The target is SpoIIID, a bacterial transcriptional regulator of sporulation. The binder, a nanobody, meets it at a mostly helical site that mixes charged and hydrophobic side chains.

Target sequence: MLTEEYGRERCETIAEYIIRTKDTVRGAAAEFGVSKSTVHKDITERLGKISPSLSAAVKSVLEQNKAERHLRGGEATKQKYRRMKKN

Starting nanobody: QVQLVESGGGLVQAGGSLRLSCAVSGRTDSIWVVGWFRQAPGKEREFVAGIRLISGRAYVADSAKGRFTISRDNAKNSVYLQMDSLKPEDTALYYCAADKTPRFRGSVSESEYDYWGQGTQVTVSS

Structure prediction before any mutation:
């Protein structure tokens, strides 16, 4: 059963995860067992209404990830954060 | 791999204030929530307040609403519990605890917390 409070908590939690881990939309979807479309909608449509500051931070991370993959292999940076988290 | 150290406990008169601190060290980037619990003699440990470290969203138990405020200073890896309008029934051993699991709700059950401090005693005299 989804509630307005659950939806807000989901958006914030997904945002927090992306900010800390530098993961992609696809990676966040896998982590939480939700669809990629849910993550995308949470971040691009819902989060800005809930927390403009978290929304800006997430967008910055996702843009940085894209730039790093293009220029320097952002995959290696993401994998480093994942390995540090697990240890 | 995460250590928590509480401080700031002590003896205070009813109506008084006290500020507890929780210093978090070790793998602090694995922690999503820090919470405060308390245990009075002969009672079960109960949730008092918690805070999400990244967003700053706070959760406060009904018994503490309006009197206690939880905050964090991520630069110092510290979480604080400001306790105002203290009552004798607030007397307890206060623990900070850390949850390493991101959740879609507040972490209000002690079973959800993975790391615990040793506790700091708060005694409120009548």
């Amino acid at each position: 059963m989804l509630t307005e409070e659950y939806g807000r908590e989901r958006c914030e939690t997904i945002a927090e995860y992306i900010i800390r881990t530098k993961d992609t939309v696809r990676g966040a979807a896998a982590e939480f067992g939700v669809s990629k479309s849910t993550v995308h909608k949470d971040i691009t449509e819902r989060l800005g209404k809930i927390s403009p500051s978290l929304s800006a931070a997430v967008k910055s991370v996702l843009e940085q990830n894209k730039a790093e993959r293009h220029l320097r292999g952002g995959e290696a940076t993401k994998q480093k954060y994942r390995r540090m988290k697990k240890n | 791999q995460v250590q928590l150290v509480e401080s700031g406990g002590g003896l205070v008169q009813a109506g008084g204030s006290l500020r507890l601190s929780c210093a978090v060290s070790g793998r602090t980037d694995s922690i999503w929530v820090v919470g405060w619990f308390r245990q009075a003699p002969g009672k079960e440990r109960e949730f008092v307040a918690g805070i999400r470290l990244i967003s700053g969203r706070a959760y406060v138990a009904d018994s503490a609403k309006g009197r206690f405020t939880i905050s964090r200073d991520n630069a110092k890896n510290s979480v604080y519990l400001q306790m105002d309008s203290l009552k004798p029934e607030d007397t307890a051993l206060y623990y900070c605890a850390a949850d390493k699991t991101p959740r879609f709700r507040g972490s209000v059950s002690e079973s959800e917390y993975d790391y615990w401090g040793q506790g700091t005693q708060v005694t409120v005299s009548s």

The site includes the target's acidic Glu9, Glu12 and Glu16, basic Arg8, Arg10 and Arg20, polar Thr13, and aromatic or aliphatic Tyr6, Ile14, Tyr17, Ile19, Phe32, Val34 and Leu54. Numbering runs sequentially along each chain, without an antibody scheme. All structures here are models, and their effects on binding are computed rather than measured. Every replacement is in the binder, and each trial is compared with the parent sequence, the best design so far.

What do Arg27Asp and Arg103Lys do together? In CDR1, Arg27 lies against the target's Met84 and hydrogen-bonds to the backbone there and at Asn87, while in CDR3, Arg103 makes a backbone hydrogen bond to the target's Thr13. The pair comes out ahead in the prediction and is carried forward. Asp27 has no lasting hold on the target, and Lys103 keeps the Thr13 bond. Arg27's contacts therefore seem dispensable, though neither replacement can be credited alone.

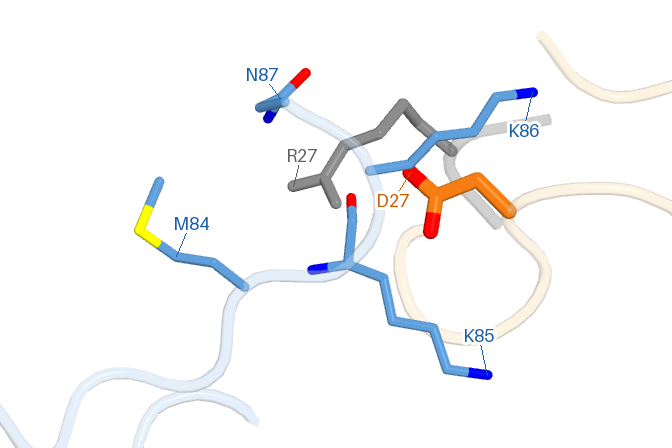
Arg27Asp near the target's Met84 and Asn87, with the old side chain gray, the new one orange and target residues blue. These views use one predicted model apiece and draw its polar contacts as dashes; the discussion ignores those that don't recur across predictions.

How does Arg105Tyr fare, given that this CDR3 arginine only grazes the target's Glu9? It is predicted to weaken binding greatly. The model can no longer place the nanobody reliably. So light a contact explains little, but the positive charge may suit the acidic surface or help shape the loop.

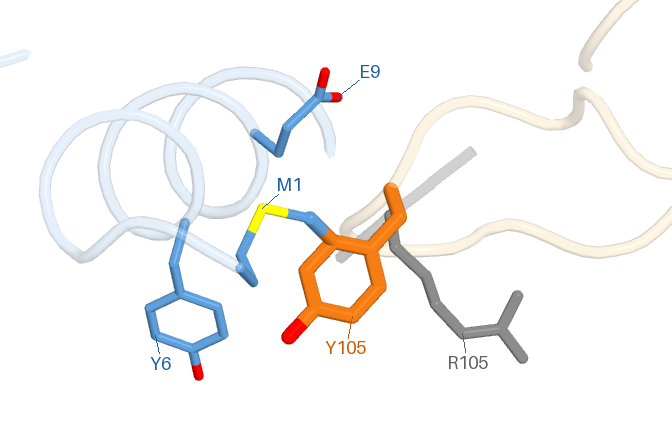
Arg105Tyr with the target's Met1, Tyr6 and Glu9.

What follows from Arg52His in CDR2, where the arginine hydrogen-bonds to the target's Thr13 and lies along Glu16 in a salt bridge? The variant comes out far behind in the prediction, with no dependable binding arrangement. Histidine is shorter and mostly neutral, so it probably cannot supply the same reach and charge.

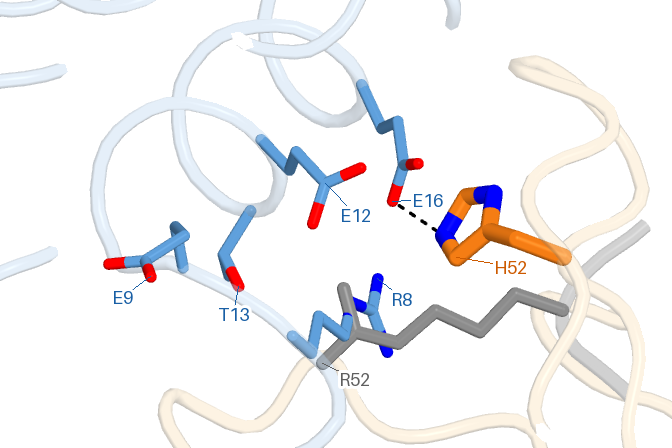
Arg52His with the target's Glu12, Thr13 and Glu16.

What is the joint effect of Asp29Trp, Arg57Thr and Gly106Asp? Asp29 brushes the target's Arg20 and Gly106 brushes its Glu9, while Arg57 rests against Glu9 and Glu12, forms a salt bridge with Glu12 and sits near the like-charged Arg8. The trio is predicted to boost binding and joins the parent sequence. Trp29 makes a backbone hydrogen bond to Arg20, Thr57 hydrogen-bonds to Glu12, and Asp106 forms a salt bridge with Arg8, despite lying near Glu9. The binder's Arg52 also gains a bridge to Glu12, while its Tyr59 loses Glu9. Better charge pairing may contribute, but the individual effects are not separated.

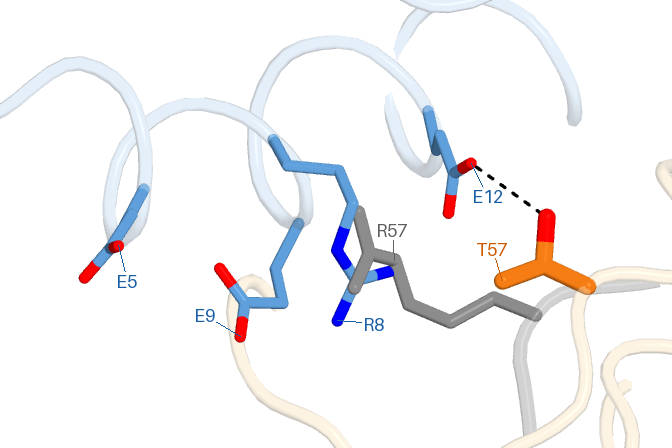
Arg57Thr with the target's Arg8, Glu9 and Glu12.

What about Thr28Trp, at a CDR1 position in faint contact with the target's Arg20? Predicted binding weakens sharply. Trp28 finds no lasting partner, and the binder's Trp32 loses Arg20, although its Phe104 gains the target's Tyr6. The bulky ring may disturb CDR1 while adding no contact of its own.

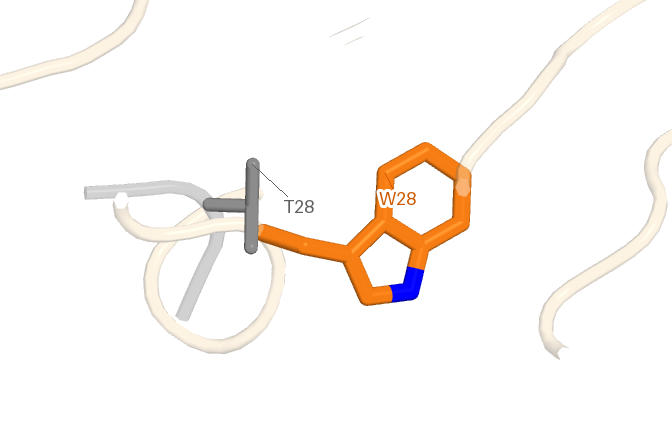
Thr28Trp, with no target residue close enough to be drawn.

How do Ile54Arg and Phe104Ser affect the interface? Ile54 in CDR2 rests on the target's Glu16, Ile19 and Arg20, and Phe104 in CDR3 nestles among its Arg10, Thr13, Ile14, Phe32 and Val34. This combination is predicted to diminish binding severely, and its placement becomes uncertain. Serine would leave a largely hydrophobic pocket unfilled, and arginine would bring positive charge near Arg20, so either could be responsible.

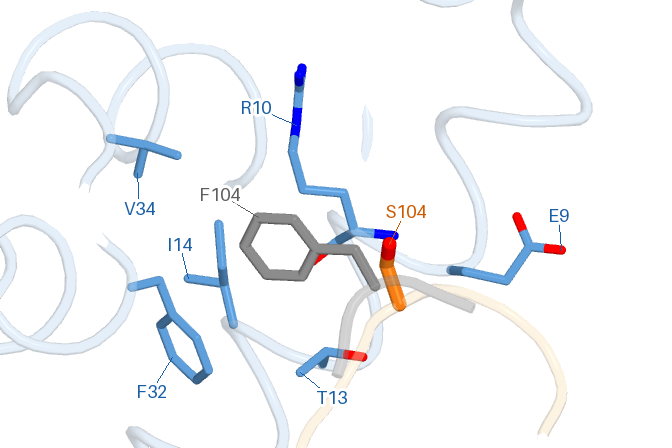
Phe104Ser, laid onto the earlier design's pose, with the target's Ile14, Phe32 and Val34.

Where do Ser30Gly and Ser55His leave the design? Ser30 skims the target's Arg20 and Asn87, whereas Ser55 hydrogen-bonds to its Glu16 and sits against that residue and Leu54. The design lands far behind in the prediction, without a trustworthy model of the complex. Histidine may crowd a space suited to a small hydroxyl group, or glycine may loosen CDR1.

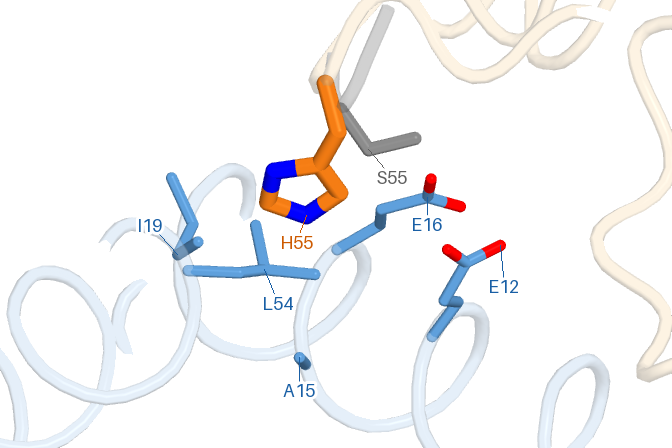
Ser55His, laid onto the earlier design's pose, with the target's Glu16, Ile19 and Leu54.

What happens with Ser30Asp, Ile54Asp and Pro102Met? Ser30 lies at the interface's edge near the target's Arg20, Ile54 covers its Glu16, Ile19 and Arg20, and Pro102 leans on its Phe32. Together they are predicted to weaken binding substantially, and no reliable arrangement emerges. Asp54 would put negative charge near Glu16 and give up hydrophobic contact, while losing proline could relax CDR3. The cause cannot be narrowed to one replacement.

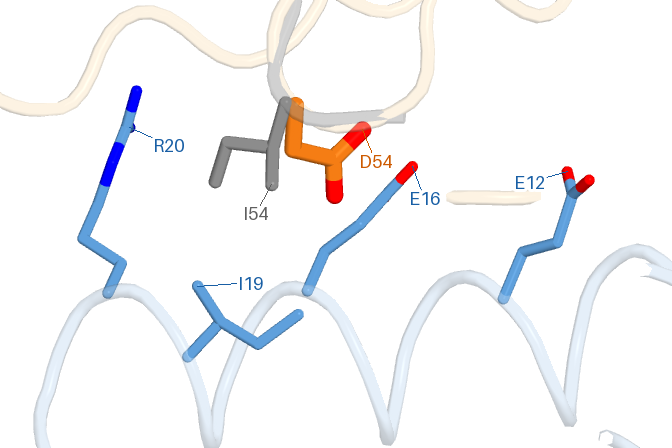
Ile54Asp, laid onto the earlier design's pose, with the target's Glu16, Ile19 and Arg20.

What comes of Ile31Glu, Trp32Arg and Phe104Gln? Ile31 makes a backbone hydrogen bond to the target's Arg20, Trp32 spreads over its Glu16, Tyr17 and Arg20, and Phe104 occupies the pocket by its Ile14 and Phe32. The prediction puts this variant far behind and leaves its position unresolved. Trading hydrophobic side chains for charged or polar ones plausibly undermines packing in both CDR1 and CDR3.

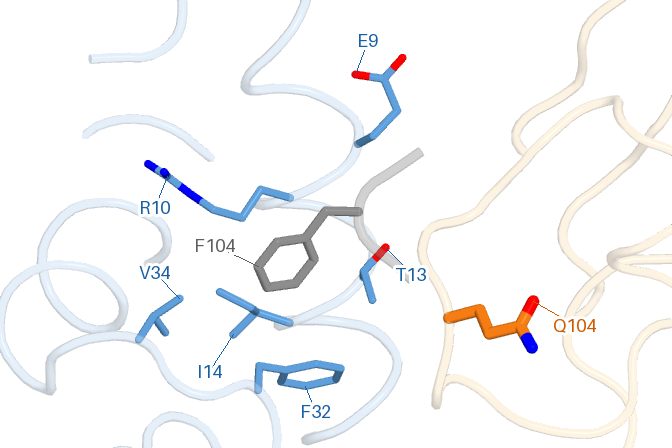
Phe104Gln, laid onto the earlier design's pose, with the target's Ile14, Phe32 and Val34.

How does the set Ile54Asp, Phe104Tyr and Arg105His perform? Ile54 contacts the target around Ile19, Phe104 sits in the pocket, and Arg105 just reaches the target's Glu9. The set is predicted to diminish binding greatly, with no convincing fit to the target. Tyrosine's hydroxyl may be hard to bury, but the other replacements both make the binder more negative near target glutamates and could account for the loss.

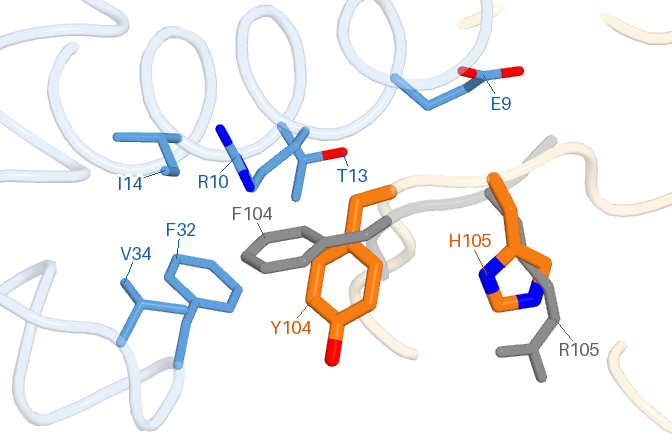
Phe104Tyr and Arg105His, laid onto the earlier design's pose, with the target's Glu9, Ile14 and Phe32.

What results from Arg52Ile with Phe104Trp? Arg52 now bridges to the target's Glu12 and Glu16 and hydrogen-bonds to its Thr13, with Arg8 nearby, while Phe104 fills the pocket. The pair comes out far behind in the prediction, and the model cannot settle on a complex. Isoleucine can make none of those polar bonds, which may be reason enough, so whether tryptophan fits remains open.

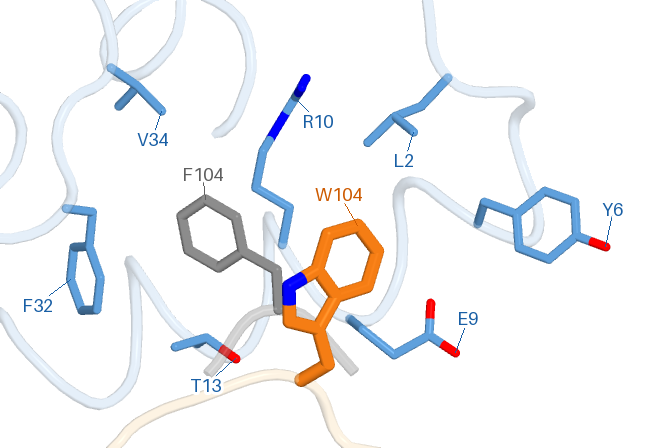
Phe104Trp, laid onto the earlier design's pose, with the target's Tyr6, Phe32 and Val34.

How does the design respond to Asp27Tyr and Arg52Asn? Asp27 has no regular target partner, whereas Arg52 engages the target's Glu12, Thr13 and Glu16. Binding is predicted to weaken markedly, and the nanobody's placement is doubtful. Asparagine is polar but short and uncharged, consistent with a need for arginine here, although Tyr27 may also contribute.

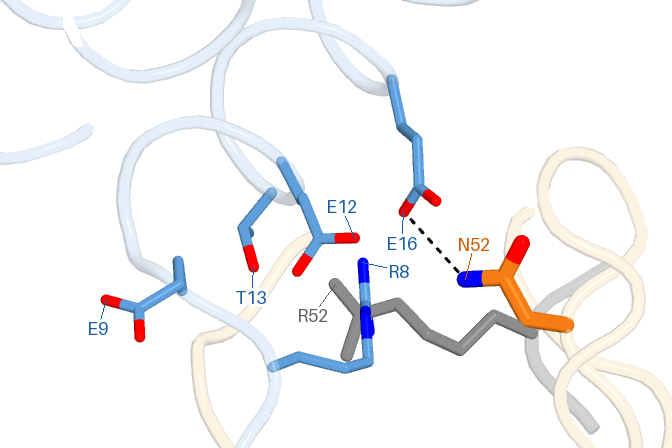
Arg52Asn with the target's Glu12, Thr13 and Glu16.

What does Ile31Gln do alone, where the isoleucine bonds to the target's Arg20 through its backbone? It is predicted to diminish binding steeply, leaving no credible arrangement. Glutamine has the same backbone, so the contact does not explain this. Isoleucine's hydrophobic side chain may help hold CDR1 in shape.

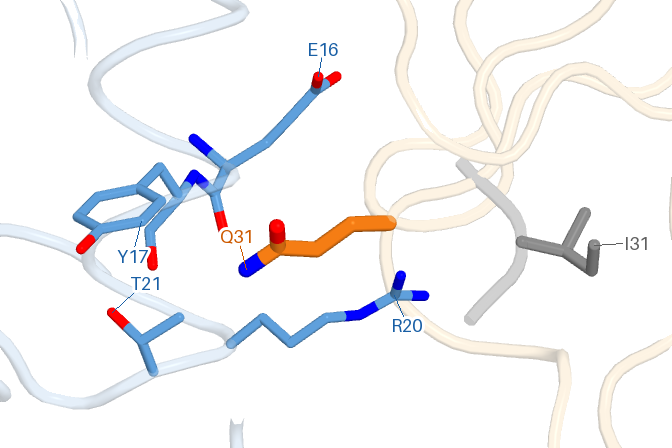
Ile31Gln, laid onto the earlier design's pose, with the target's Tyr17 and Arg20.

What is the effect of Thr28Pro with Phe104Tyr? Thr28 scarcely meets the target's Arg20, and Phe104 is surrounded by its Arg10, Thr13, Ile14, Phe32 and Val34. The variant falls far behind in the prediction and cannot be positioned with certainty. Proline may distort CDR1, or the added hydroxyl may suit the pocket poorly. Again, tyrosine's own effect is not isolated.

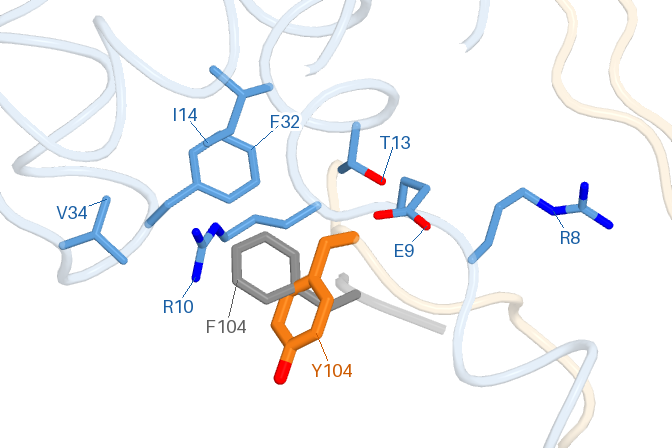
Phe104Tyr with the target's Arg10, Ile14, Phe32 and Val34.

What about Thr57Arg, which restores the starting residue where threonine touches and hydrogen-bonds to the target's Glu12? It is predicted to strengthen binding and enters the parent sequence. Arg57 forms a salt bridge with Glu12, which apparently outweighs its closeness to Arg8. The binder's Phe104 also gains the target's Tyr6, and Asp106 gains a backbone hydrogen bond to Glu9, while Arg52 and Ser55 lose some packing. This suggests that the earlier trio's advantage comes from Trp29, Asp106 or both.

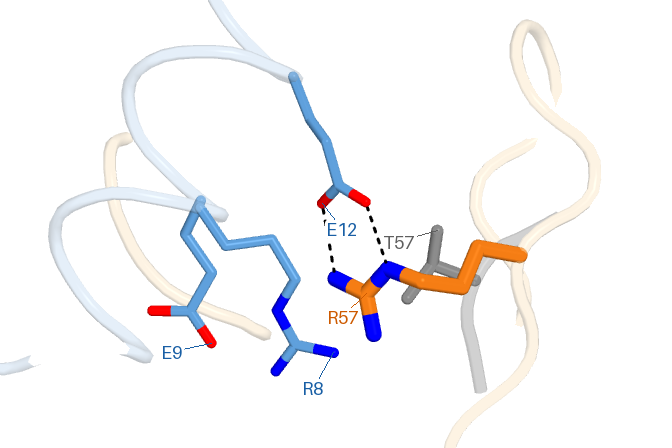
Thr57Arg with the target's Arg8, Glu9 and Glu12.

How does Phe104Asn fare on its own, with the ring now touching the target's Tyr6, Arg10, Thr13, Ile14, Phe32 and Val34? It comes out far behind in the prediction, with no well-defined complex. A small polar amide probably cannot replace the buried ring, and this trial ties the loss directly to position 104.

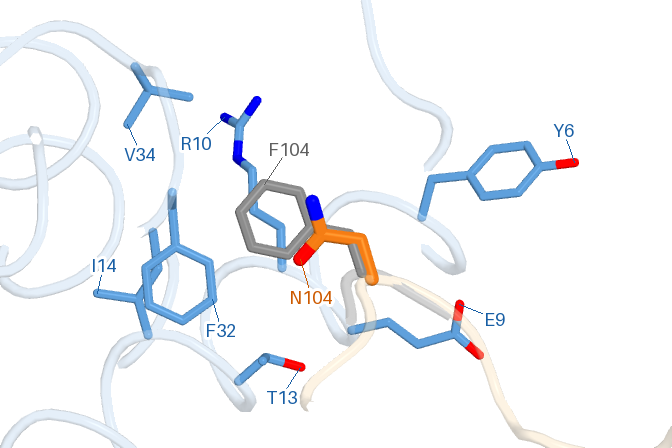
Phe104Asn with the target's Tyr6, Ile14, Phe32 and Val34.

What do Ile54His, Ser55Asn and Lys103Tyr do? Ile54 rests on the target's Glu16, Ile19 and Arg20, Ser55 bonds to its Glu16 and touches Leu54, and Lys103 makes a backbone bond to its Thr13. They are predicted to weaken binding greatly, and the modelled placement is unreliable. Larger polar groups may upset CDR2's fit, or the lost positive charge may matter near the target's glutamates.

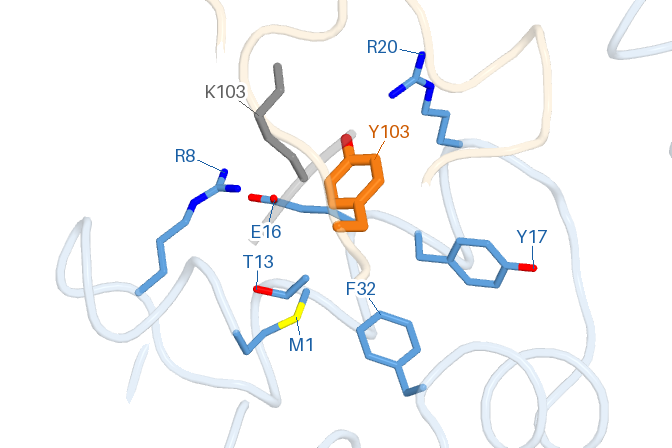
Lys103Tyr with the target's Thr13, Glu16 and Tyr17.

The best design overall carries Arg27Asp, Asp29Trp, Arg103Lys and Gly106Asp, with Arg57 restored. It comes out far ahead of the starting nanobody in the prediction, and its interface is modelled with confidence.

Final nanobody: QVQLVESGGGLVQAGGSLRLSCAVSGDTWSIWVVGWFRQAPGKEREFVAGIRLISGRAYVADSAKGRFTISRDNAKNSVYLQMDSLKPEDTALYYCAADKTPKFRDSVSESEYDYWGQGTQVTVSS

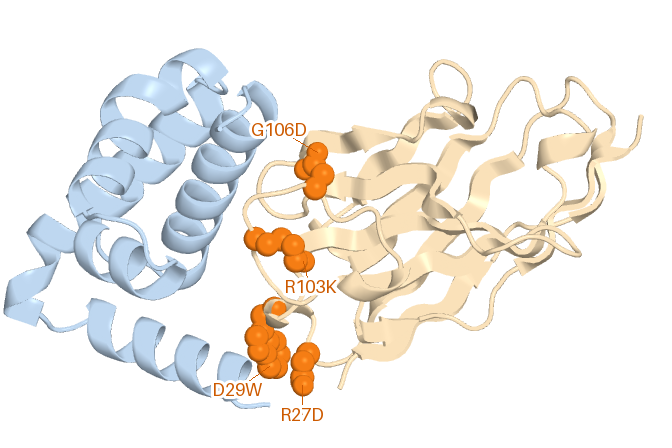
The whole final complex, with the target pale blue, the binder pale orange and side chains that differ from the start as orange spheres.

For this target, the predictions favor long, positive side chains facing the acidic helix, with the binder's Arg52 reaching Glu12, Thr13 and Glu16, and its Arg57 pairing with Glu12. They also favor phenylalanine at binder position 104, in the pocket lined by the target's Tyr6, Ile14, Phe32 and Val34. Around these, the favored design keeps hydrophobic Trp32 and Ile54 near the target's Glu16 and Arg20, a small hydroxyl at Ser55, and Pro102 against the target's Phe32, though these are only ever replaced in combination. Backbone bonds from the binder's Trp29 and Ile31 to Arg20, Lys103 to Thr13 and Asp106 to Glu9 complete the interface.

The predictions argue against short, uncharged residues at binder position 52 and small polar ones at 104, and offer no support for charged or polar residues at 54. They also disfavor tryptophan at 28, glutamine at 31 and tyrosine at 105, so a side chain with little direct target contact is not necessarily free to change.